Recognition of the protease Prp by an antibody Fv

A binding site made mostly of β-strands poses a problem of chemical matching. On this face of Prp, the ribosomal processing cysteine protease of Clostridia, aromatic and aliphatic side chains lie among hydroxyls, amides and carboxylates. A binder has to cover the nonpolar groups while compensating the polar ones for the water they lose.

Target sequence: MITVNIVRDKSGFIWQYIVDGHAGYDEAGKDIICAAVTAVAYTGINALMELAGIKSYGLENGYMICSVPTDISPELKEKVSIILETVAVGFKQLELSYGDYVTVLDEEV

Starting Fv: VH: QITLKESGPTLVKPTQTLTLTCTFSGFSEDDDFAVDSWIRQPPGKALEWLASIVADSPASYNPSLKSRLTVTKDTSKNQVVLTMTNMDPVDTATYYCARRKNGALGYWGQGTLVTVSS VL: DIQMTQSPSSLSTSVGDRVTITCRASQDYNDRLAWYQQKPGKAPKLLIYDATNLQSGVASRFSGSGSGTDFTFTISSLQPEDVATYFCQQSDGNKFTFGQGTKLEIK

Modelled complex:
Amino acid sequence: MITVNIVRDKSGFIWQYIVDGHAGYDEAGKDIICAAVTAVAYTGINALMELAGIKSYGLENGYMICSVPTDISPELKEKVSIILETVAVGFKQLELSYGDYVTVLDEEV
Amino acid sequence: QITLKESGPTLVKPTQTLTLTCTFSGFSEDDDFAVDSWIRQPPGKALEWLASIVADSPASYNPSLKSRLTVTKDTSKNQVVLTMTNMDPVDTATYYCARRKNGALGYWGQGTLVTVSS
Amino acid sequence: DIQMTQSPSSLSTSVGDRVTITCRASQDYNDRLAWYQQKPGKAPKLLIYDATNLQSGVASRFSGSGSGTDFTFTISSLQPEDVATYFCQQSDGNKFTFGQGTKLEIK
């Protein structure tokens, strides 16, 4: 099972997403569900870097975290919001298609 | 290799604010995005997760304690700082910092016993 | 939030016996379950990660199994130095949840 945690502040702004685990659909290197989740996850990370100038990720075997710094300008925050809401849409679509292998938790903290 | 050390007061009076610092040694460039946590353990009781932090981002907090906790990370100093307000004798515990590795808390500090007493 | 129910709360058995400790998660999340050993006055020591993987330097008599919501920790042949408290731990994102612990003693 792959778990995706989307973390929002009280205003609904996404400031973090976490992707953890393995789908178990097929063996490593052939797992199309793992590949799809990975593509969505890296799209967010790379879009933040290339479009917003933010390096905001950590990687570990089977674990990926994207986390936005606390101290970004309101203009940058608007751009980040669009990028991360797009990523959240992607993860939720994968859950709809592959719910036995992908679970999305969307939380306000 | 990564090592962790908790520092701060060992005795605090009721109502006071506790500040503990976790200092990391054995820096690598990937450490800026490591997941670091504060955990406490009252004498003879279970471990209780308090907070986790990544880089300069907001921390995640135990919901039951969130109103009393502030955690910050200064990656330039390799430090994670816990602040806990309005201390009470029930908060007497050993406080640990820890770092995530391979999905588990693979690195632990030695812990510091904080006693809350008049 | 994930809740962990660990059982038994205490266990007294003989050297050489097989020891089994269980943890149940309140919901199916992922298999990033860890097991720790803690001796008095010491920080927890990681034994098992990812439910089944033995941490480097840990004796082969320790093992973990299970998936989903039900996880098991086993000591195949209890040794005197295994007297300790054992904890399971699950993560939910960056939130960590610990079982209440199992105190293991030799009778």
């Amino acid at each position: 099972m792959i778990t995706v945690n989307i973390v929002r502040d009280k205003s609904g702004f996404i400031w973090q997403y976490i992707v953890d685990g393995h789908a178990g659909y097929d063996e490593a290197g052939k797992d199309i569900i793992c590949a799809a989740v990975t593509a969505v996850a890296y799209t967010g990370i790379n879009a933040l870097m290339e479009l917003a100038g933010i390096k905001s990720y950590g990687l570990e075997n089977g674990y990926m975290i994207c986390s936005v710094p606390t101290d970004i300008s309101p203009e940058l925050k608007e751009k980040v919001s669009i990028i991360l809401e797009t990523v959240a849409v992607g993860f939720k679509q994968l859950e709809l298609s592959y719910g036995d292998y992908v679970t999305v938790l969307d939380e306000e903290v | 290799q990564i090592t962790l050390k908790e520092s701060g007061p060992t005795l605090v009076k009721p109502t006071q604010t506790l500040t503990l610092t976790c200092t990391f040694s054995g820096f690598s460039e990937d450490d800026d995005f490591a997941v670091d946590s504060w955990i406490r353990q009252p004498p003879g009781k279970a471990l209780e997760w308090l907070a986790s932090i990544v880089a300069d981002s907001p921390a995640s907090y135990n919901p039951s304690l969130k109103s009393r906790l502030t955690v910050t990370k200064d990656t330039s100093k390799n430090q994670v700082v816990l602040t806990m307000t309005n201390m009470d004798p029930v908060d007497t515990a050993t406080y640990y910092c820890a770092r995530r590795k391979n999905g588990a808390l693979g690195y632990w500090g030695q812990g510091t016993l904080v006693t809350v007493s008049s | 939030d994930i809740q962990m129910t660990q059982s038994p709360s205490s266990l007294s058995t003989s050297v050489g016996d097989r020891v089994t400790i269980t943890c149940r998660a309140s919901q199916d999340y992922n298999d990033r379950l860890a097991w720790y050993q803690q001796k008095p006055g010491k920080a927890p020591k990681l034994l098992i990660y990812d439910a089944t993987n033995l941490q480097s330097g840990v004796a082969s008599r320790f093992s973990g199994s299970g998936s989903g919501t039900d996880f098991t920790f086993t000591i195949s042949s209890l040794q005197p130095e295994d007297v300790a408290t054992y904890f399971c731990q699950q993560s939910d994102g960056n939130k960590f949840t610990f079982g209440q612990g199992t105190k293991l003693e030799i009778k």

All structures and effects on binding described here come from a predictive model, with none measured in the laboratory. Binder residues are marked VH or VL, and unmarked residues belong to Prp. Numbering is sequential along each chain and follows no antibody scheme. Each design is made from, and compared with, the best one so far, called the reference.

1. Upon VH S57T, the complex with Prp is predicted to form about as readily as before. VH Ser57, in CDR-H2, rests on Trp15 and hydrogen-bonds to Ser67 and the Val68 backbone. Threonine keeps only the Ser67 bond and lies against Ser67, Val68 and Pro69, while VH Asp56 loses its backbone bond to Thr70. Gains and losses appear to cancel, and the starting Fv remains the reference.

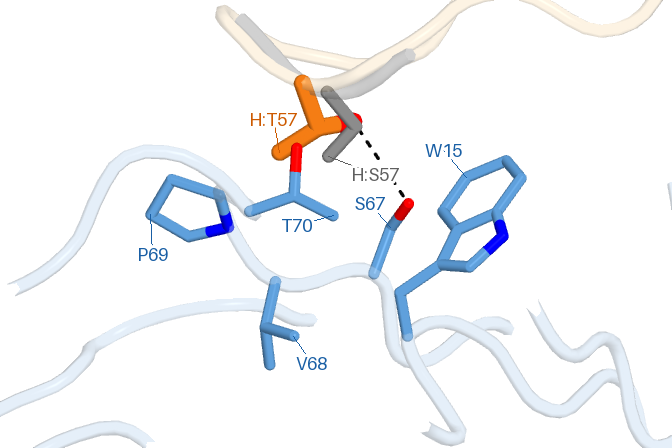
VH S57T beside Trp15, Ser67, Val68, Pro69 and Thr70, with the old side chain gray, the new one orange and target residues blue. These views use one predicted model apiece and draw its polar contacts as dashes; only those that persist from model to model count as bonds in the text.

2. Applied to this binder, VH F33M with VL G93L/N94S is predicted to be severely detrimental to binding. In the reference, VH Phe33 of CDR-H1 covers Lys55 through Gly58. In CDR-L3, VL Gly93 grazes Asn5 and Ile18, and VL Asn94 meets Ile18 and hydrogen-bonds to Tyr63. The variant cannot be placed reliably on Prp, and no single substitution can be blamed. All are discarded.

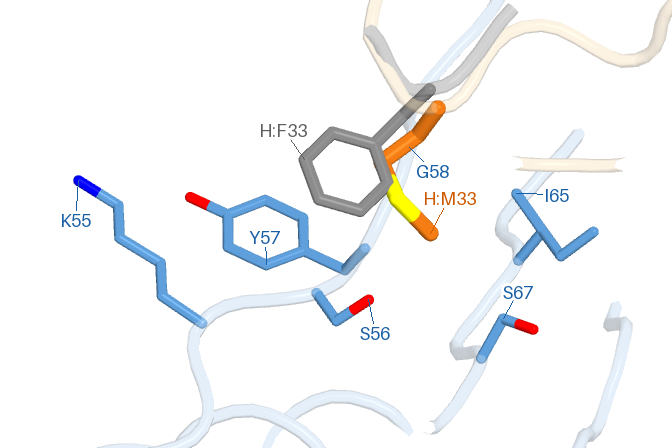
VH F33M with target Lys55 through Gly58, Ile65 and Ser67.

3. Relative to the reference, VH V35L/V54W/S60N makes the predicted interaction stronger. In CDR-H2, VH Val54 reaches only Ile65, whereas the broad indole also covers Ser56, Tyr57, Gly58 and Ser67. VH Leu35 in CDR-H1 has less contact with Tyr63 than the valine, and VH Asn60, like the serine, only skims Trp15 and Gln16, now with Val7. VH Phe33 shifts from Lys55, Ser56 and Tyr57 toward Leu59, Glu60 and Tyr63. The credit belongs to the set, which becomes the reference.

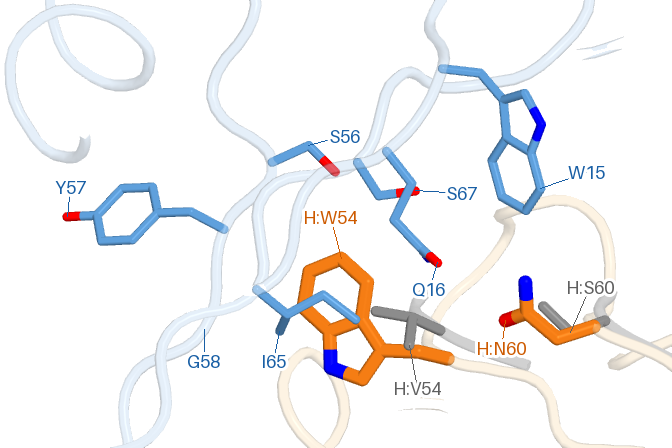
VH V54W/S60N with target Trp15, Gln16, Ser56 through Gly58, Ile65 and Ser67.

4. The reversion VH W54V is evaluated next, and the result is modelled as about as tight a binder as the reference. Valine retains only Ile65, and VH Phe33 leaves Gly58 through Glu60, but VH Ser57 settles against Ser67 and the VH Gly103 backbone bonds to Glu60. The indole's wide footprint thus seems insufficient to explain the preceding gain. The reference keeps tryptophan.

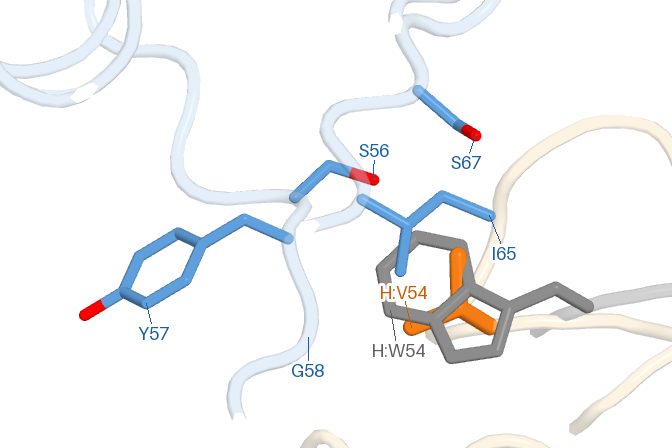
VH W54V with target Ser56, Tyr57, Gly58, Ile65 and Ser67.

5. Per the model, binding after VH N102K moves neither appreciably up nor down. This CDR-H3 residue hydrogen-bonds to Glu60 through its backbone, which lysine does as well as asparagine. The added positive charge finds no salt bridge, so the side chain appears to matter little in this exchange. Asparagine stays.

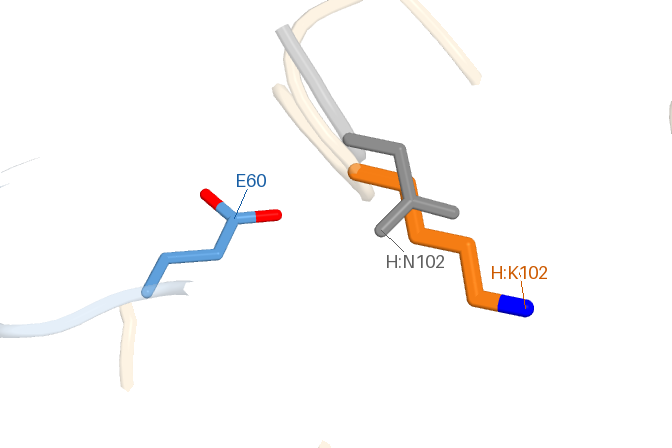
VH N102K with target Glu60.

6. Upon VH G103E, the complex is expected to form far less readily. VH Gly103 in CDR-H3 lies just within reach of Glu60, and the glutamate variant has no dependable bound structure. A carboxylate here plausibly repels Glu60, although crowding or the loss of glycine's backbone freedom could also contribute. Glycine is retained.

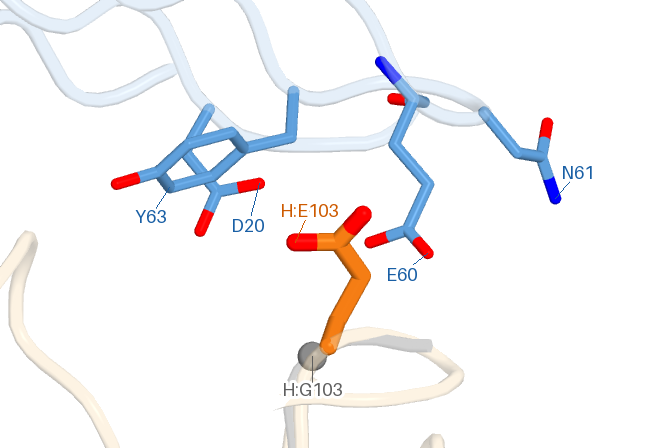
VH G103E, laid onto the reference pose, with target Asp20, Glu60, Asn61 and Tyr63.

7. Applied to the reference, VH F33H is predicted to be detrimental to binding. The phenyl ring lies across Gly58, Leu59, Glu60, Tyr63 and Ile65, whereas histidine holds no lasting contact. VH Ser57 also loses its Ser67 bond and VL Arg32 its packing against Asp20, though the VH Gly103 backbone gains a bond to Glu60. The smaller, more polar imidazole probably suits this partly nonpolar patch less well, and phenylalanine stays.

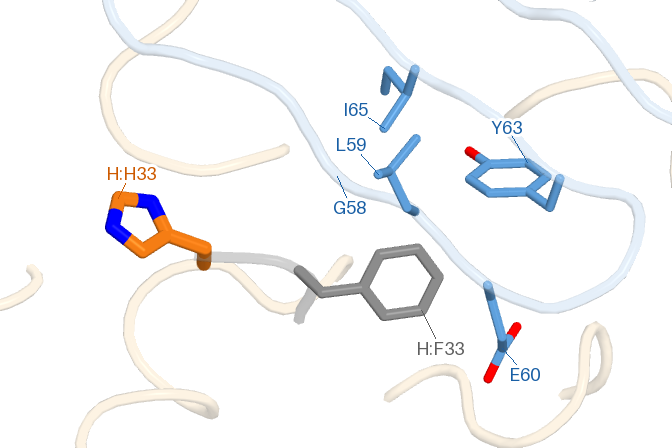
VH F33H with target Gly58, Leu59, Glu60, Tyr63 and Ile65.

8. Relative to the reference, VH S57F with VL G93H/K95R makes the computed interaction weaker. VH Phe57 trades the Ser67 hydrogen bond for packing along Ser56 and Ser67 through Pro69. VL Arg95 preserves the lysine's salt bridge to Glu107. VL His93 reaches much further than glycine, contacting Thr3 and Leu105 and bonding to Asn5 and Thr103, but VL Tyr29 loses Thr3 and Leu105, and VL Asp92 its bond to Asn5. The new contacts may displace more useful ones, and the set is dropped.

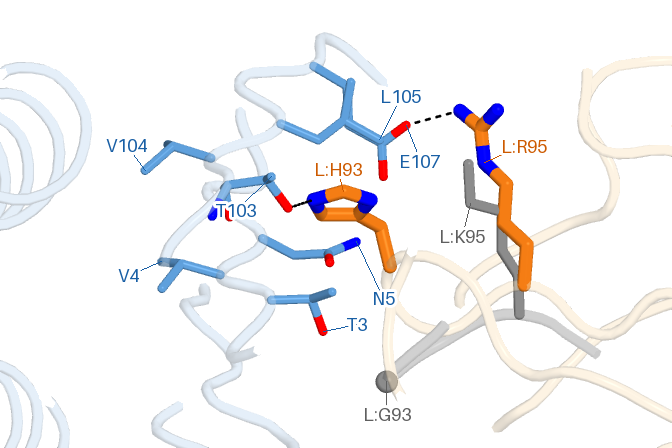
VL G93H/K95R, with the old binder laid onto the new pose, near target Thr3, Asn5, Thr103, Leu105 and Glu107.

9. Under evaluation here is VH S57V/N60H with VL D92E, which gives a predicted looser binder than the reference. VH Val57 touches Trp15 and Ser67 but has no hydroxyl to bond with, and VL Glu92 gives up the Asn5 bond for a glancing contact with Leu105. VH His60 comes closer than asparagine, meeting Val7 and bonding to Gln16, while VL Asn94 regains its Tyr63 bond. The effects cannot be separated, and none of the substitutions is kept.

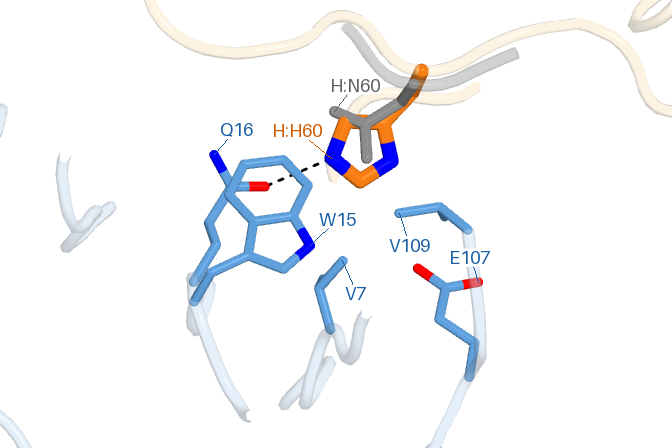
VH N60H with target Val7, Trp15, Gln16, Glu107 and Val109.

10. Per the model, binding after VL N94D moves sharply downward. The asparagine rests against Ile18, and the aspartate variant yields no trustworthy pose. Because the two side chains are nearly the same size, the likely causes are the cost of burying a charge beside Ile18 and the loss of the amide's hydrogen-bond donor. The reference is unchanged.

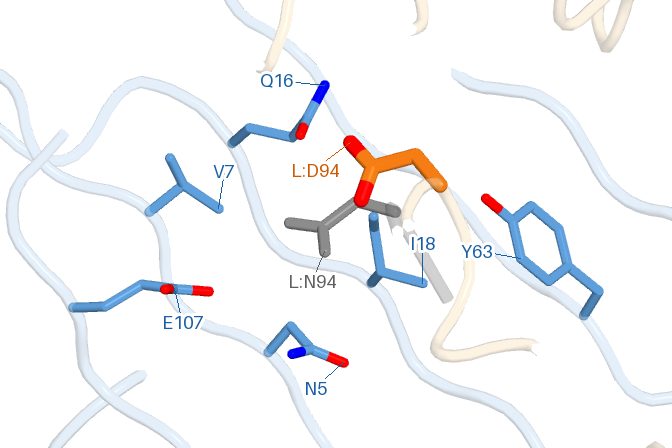
VL N94D, laid onto the reference pose, with target Asn5, Val7, Gln16, Ile18, Tyr63 and Glu107.

11. Upon VH D56F, the modelled complex forms far less readily. VH Asp56 in CDR-H2 only brushes Thr70, yet with phenylalanine the placement of the Fv becomes uncertain. The contacts do not explain so large a loss, though a bulky hydrophobic ring might disturb the loop. Aspartate stays.

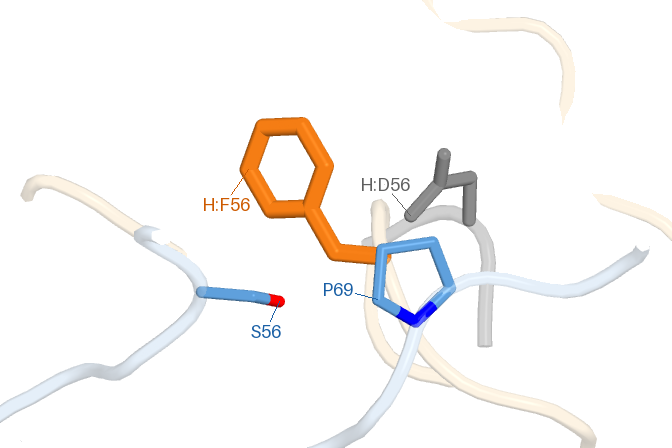
VH D56F, laid onto the reference pose, with target Ser56 and Pro69.

12. Applied together, VH W54V/N60H and VL D92L are predicted to be detrimental to binding. VH Val54 again keeps only Ile65, VH His60 again engages Val7 and Gln16, and VL Leu92 exchanges the Asn5 bond for contact with Thr3 and Leu105. VH Phe33 slides back toward Ser56 and Tyr57. Since VH W54V alone is about neutral, suspicion falls on the other substitutions or their combination. The reference stands.

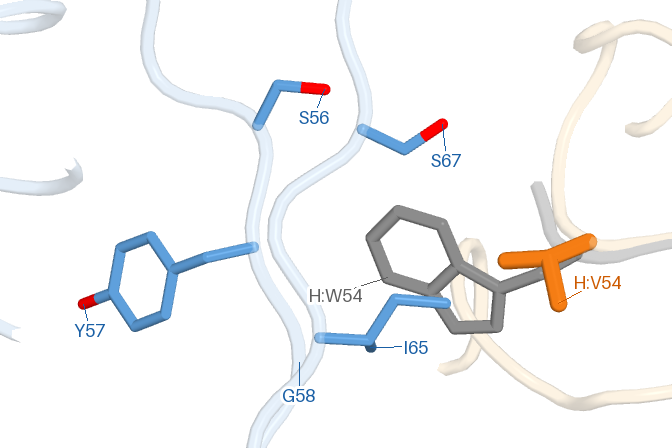
VH W54V with target Ser56 through Gly58, Ile65 and Ser67.

13. Relative to the present reference, VH S57T makes the predicted interaction stronger. Serine now offers only its hydrogen bond to Ser67, which threonine preserves while its extra methyl group allows packing against Ser67 and Val68. In design 1 the same substitution also costs the Trp15 contact and other hydrogen bonds, which may be why it is neutral there. Threonine enters the reference.

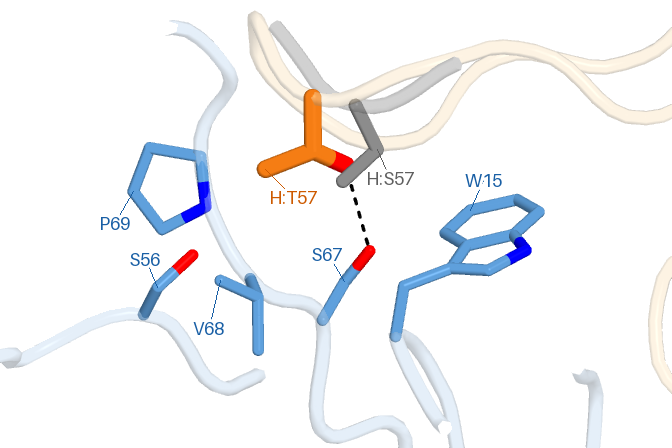
VH S57T with target Trp15, Ser56, Ser67, Val68 and Pro69.

14. The substitution evaluated is VL G93F, and the resulting Fv is computed to bind more loosely than the reference. Glycine scarcely meets Asn5, Ile18 and Tyr63, whereas the ring spreads over Thr3, Val4, Asn5, Ile18, Asp20 and Leu105. However, VL Tyr29 and VL Asp92 lose their bonds to Asn5, and the tyrosine leaves Leu105. As in design 8, bulk here appears to displace its neighbours. Glycine stays.

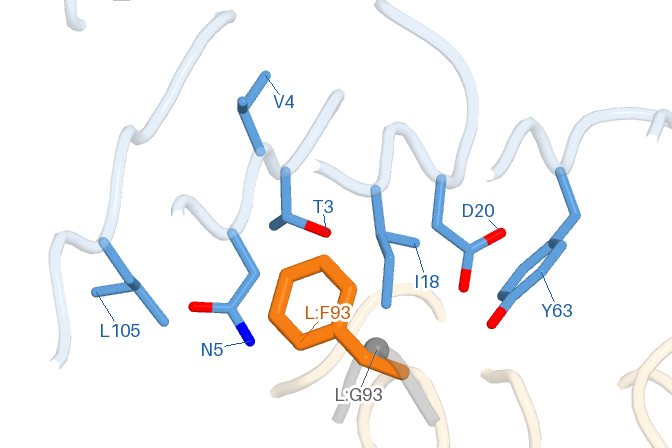
VL G93F with target Thr3 through Asn5, Ile18, Asp20, Tyr63 and Leu105.

15. Per the model, binding after VH N60H moves steeply downward. Histidine turns the asparagine's marginal contacts into packing against Val7 and Trp15 and a hydrogen bond to Gln16. Elsewhere, VH Phe33 leaves Leu59, Glu60 and Tyr63 for Tyr57. The larger side chain may alter how VH sits, but the contacts do not clearly account for the size of the loss. Designs 9 and 12 also carry this histidine and also fall behind. Asparagine is retained.

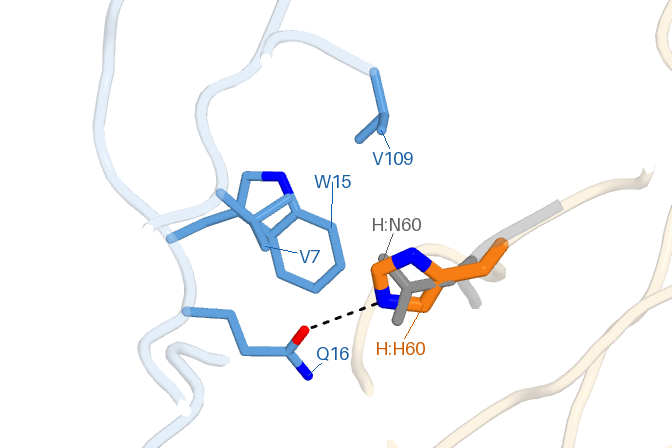
VH N60H with target Val7, Trp15, Gln16 and Val109.

16. Upon VL D92L, the complex is predicted to form more readily. This CDR-L3 position gives up its hydrogen bond to Asn5 and lies against Thr3 and Leu105, whose nonpolar surfaces plausibly suit leucine better than a carboxylate. VH Arg100 and VL Asn94 gain hydrogen bonds to Tyr63, although VH Phe33 loses Gly58 through Glu60. The result further implicates VH His60 in design 12, and leucine joins the reference.

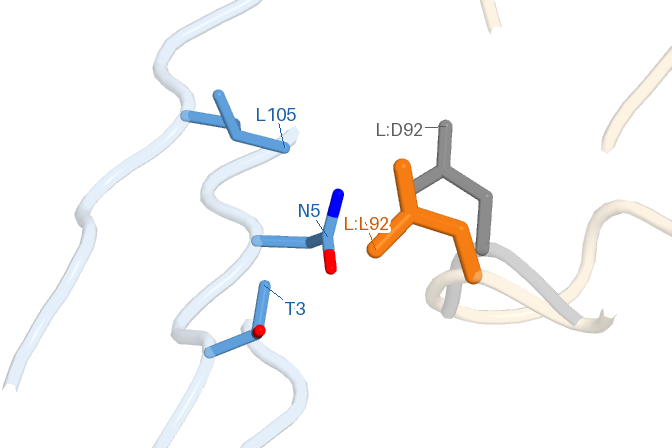
VL D92L with target Thr3, Asn5 and Leu105.

17. Applied to this binder, VL L92K is predicted to be detrimental to binding. Lysine keeps the contact with Leu105 but loses Thr3. The Tyr63 bonds from VH Arg100 and VL Asn94 disappear as VH Phe33 returns to Gly58 through Glu60. A flexible, charged chain seems a poor replacement for a branched hydrocarbon here, and leucine stays.

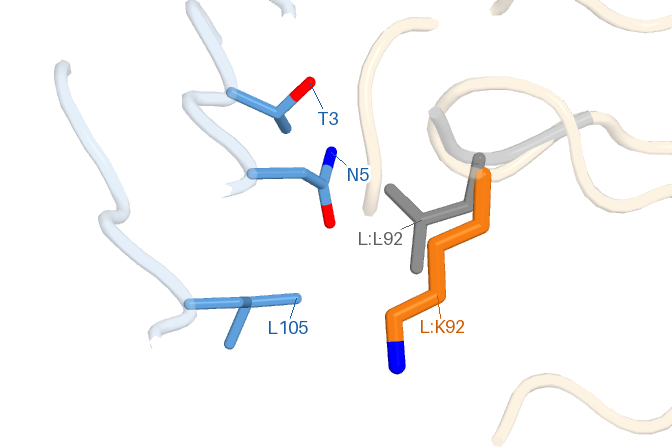
VL L92K with target Thr3, Asn5 and Leu105.

18. Relative to the reference, VH D56S makes the modelled interaction neither notably stronger nor weaker. Neither side chain keeps a persistent contact with Prp. The charge therefore seems dispensable, which suggests that the trouble in design 11 is the bulk or hydrophobicity of phenylalanine. The reference keeps aspartate.

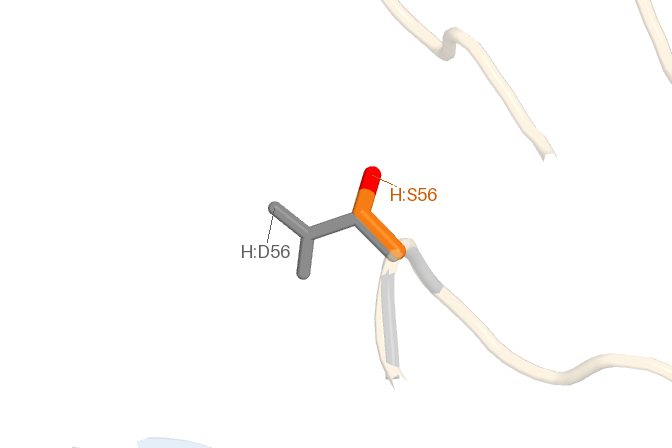
VH D56S, with no target residue near enough to be drawn.

The best Fv overall is design 16, which carries VH V35L/V54W/S57T/S60N and VL D92L. It is predicted to bind far better than the starting Fv, and its interface is modelled with confidence.

Final Fv: VH: QITLKESGPTLVKPTQTLTLTCTFSGFSEDDDFALDSWIRQPPGKALEWLASIWADTPANYNPSLKSRLTVTKDTSKNQVVLTMTNMDPVDTATYYCARRKNGALGYWGQGTLVTVSS VL: DIQMTQSPSSLSTSVGDRVTITCRASQDYNDRLAWYQQKPGKAPKLLIYDATNLQSGVASRFSGSGSGTDFTFTISSLQPEDVATYFCQQSLGNKFTFGQGTKLEIK

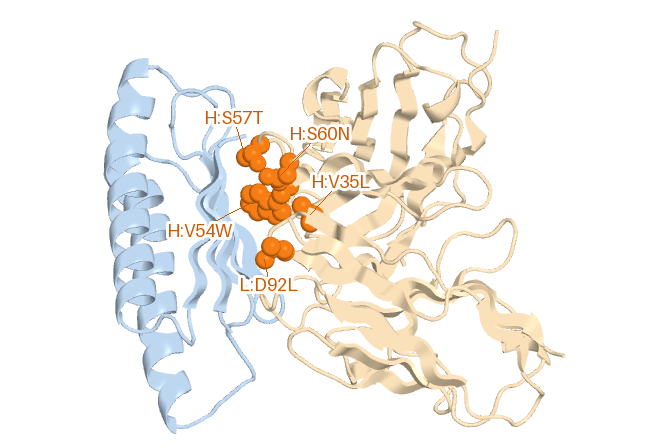
The whole final complex, with Prp pale blue, the Fv pale orange and side chains that differ from the start as orange spheres.

The predictions favor a binder that meets the acidic residues of Prp with positive charges: VH Arg100 at Glu60, VL Arg32 at Asp20 and VL Lys95 at Glu107. Hydrogen bonds surround these pairs, from VH Arg100 and VL Asn94 to Tyr63, from VH Lys66 to the Val109 backbone, and from the backbones of VH Asn102, VL Tyr29 and VL Gly93 to Glu60, Thr3 and Asn5, respectively. VH Pro58 covers Trp15 and Thr70. Most of these roles are read from the modelled structure and are not tested by single substitutions.

The clearest predicted gains come from a branched nonpolar side chain at VL 92, against Thr3 and Leu105, and from threonine at VH 57, which combines a hydroxyl for Ser67 with modest packing once VH V35L/V54W/S60N is in place. The predictions also favor neutral amides at VL 94 and VH 60, the latter bonding to Gln16 in the final complex, and glycine at VL 93 and VH 103. Phenylalanine is preferred to histidine at VH 33, although it is not among the main final contacts. VH Trp54 covers a broad patch, but valine does about as well when tested alone.

The predictions disfavor acidic side chains at VH 103 and VL 94, lysine at VL 92, histidine at VH 60, and large rings at VL 93 and VH 56. On this surface, added contact is a poor guide to predicted binding unless its effect on the rest of the interface is weighed too.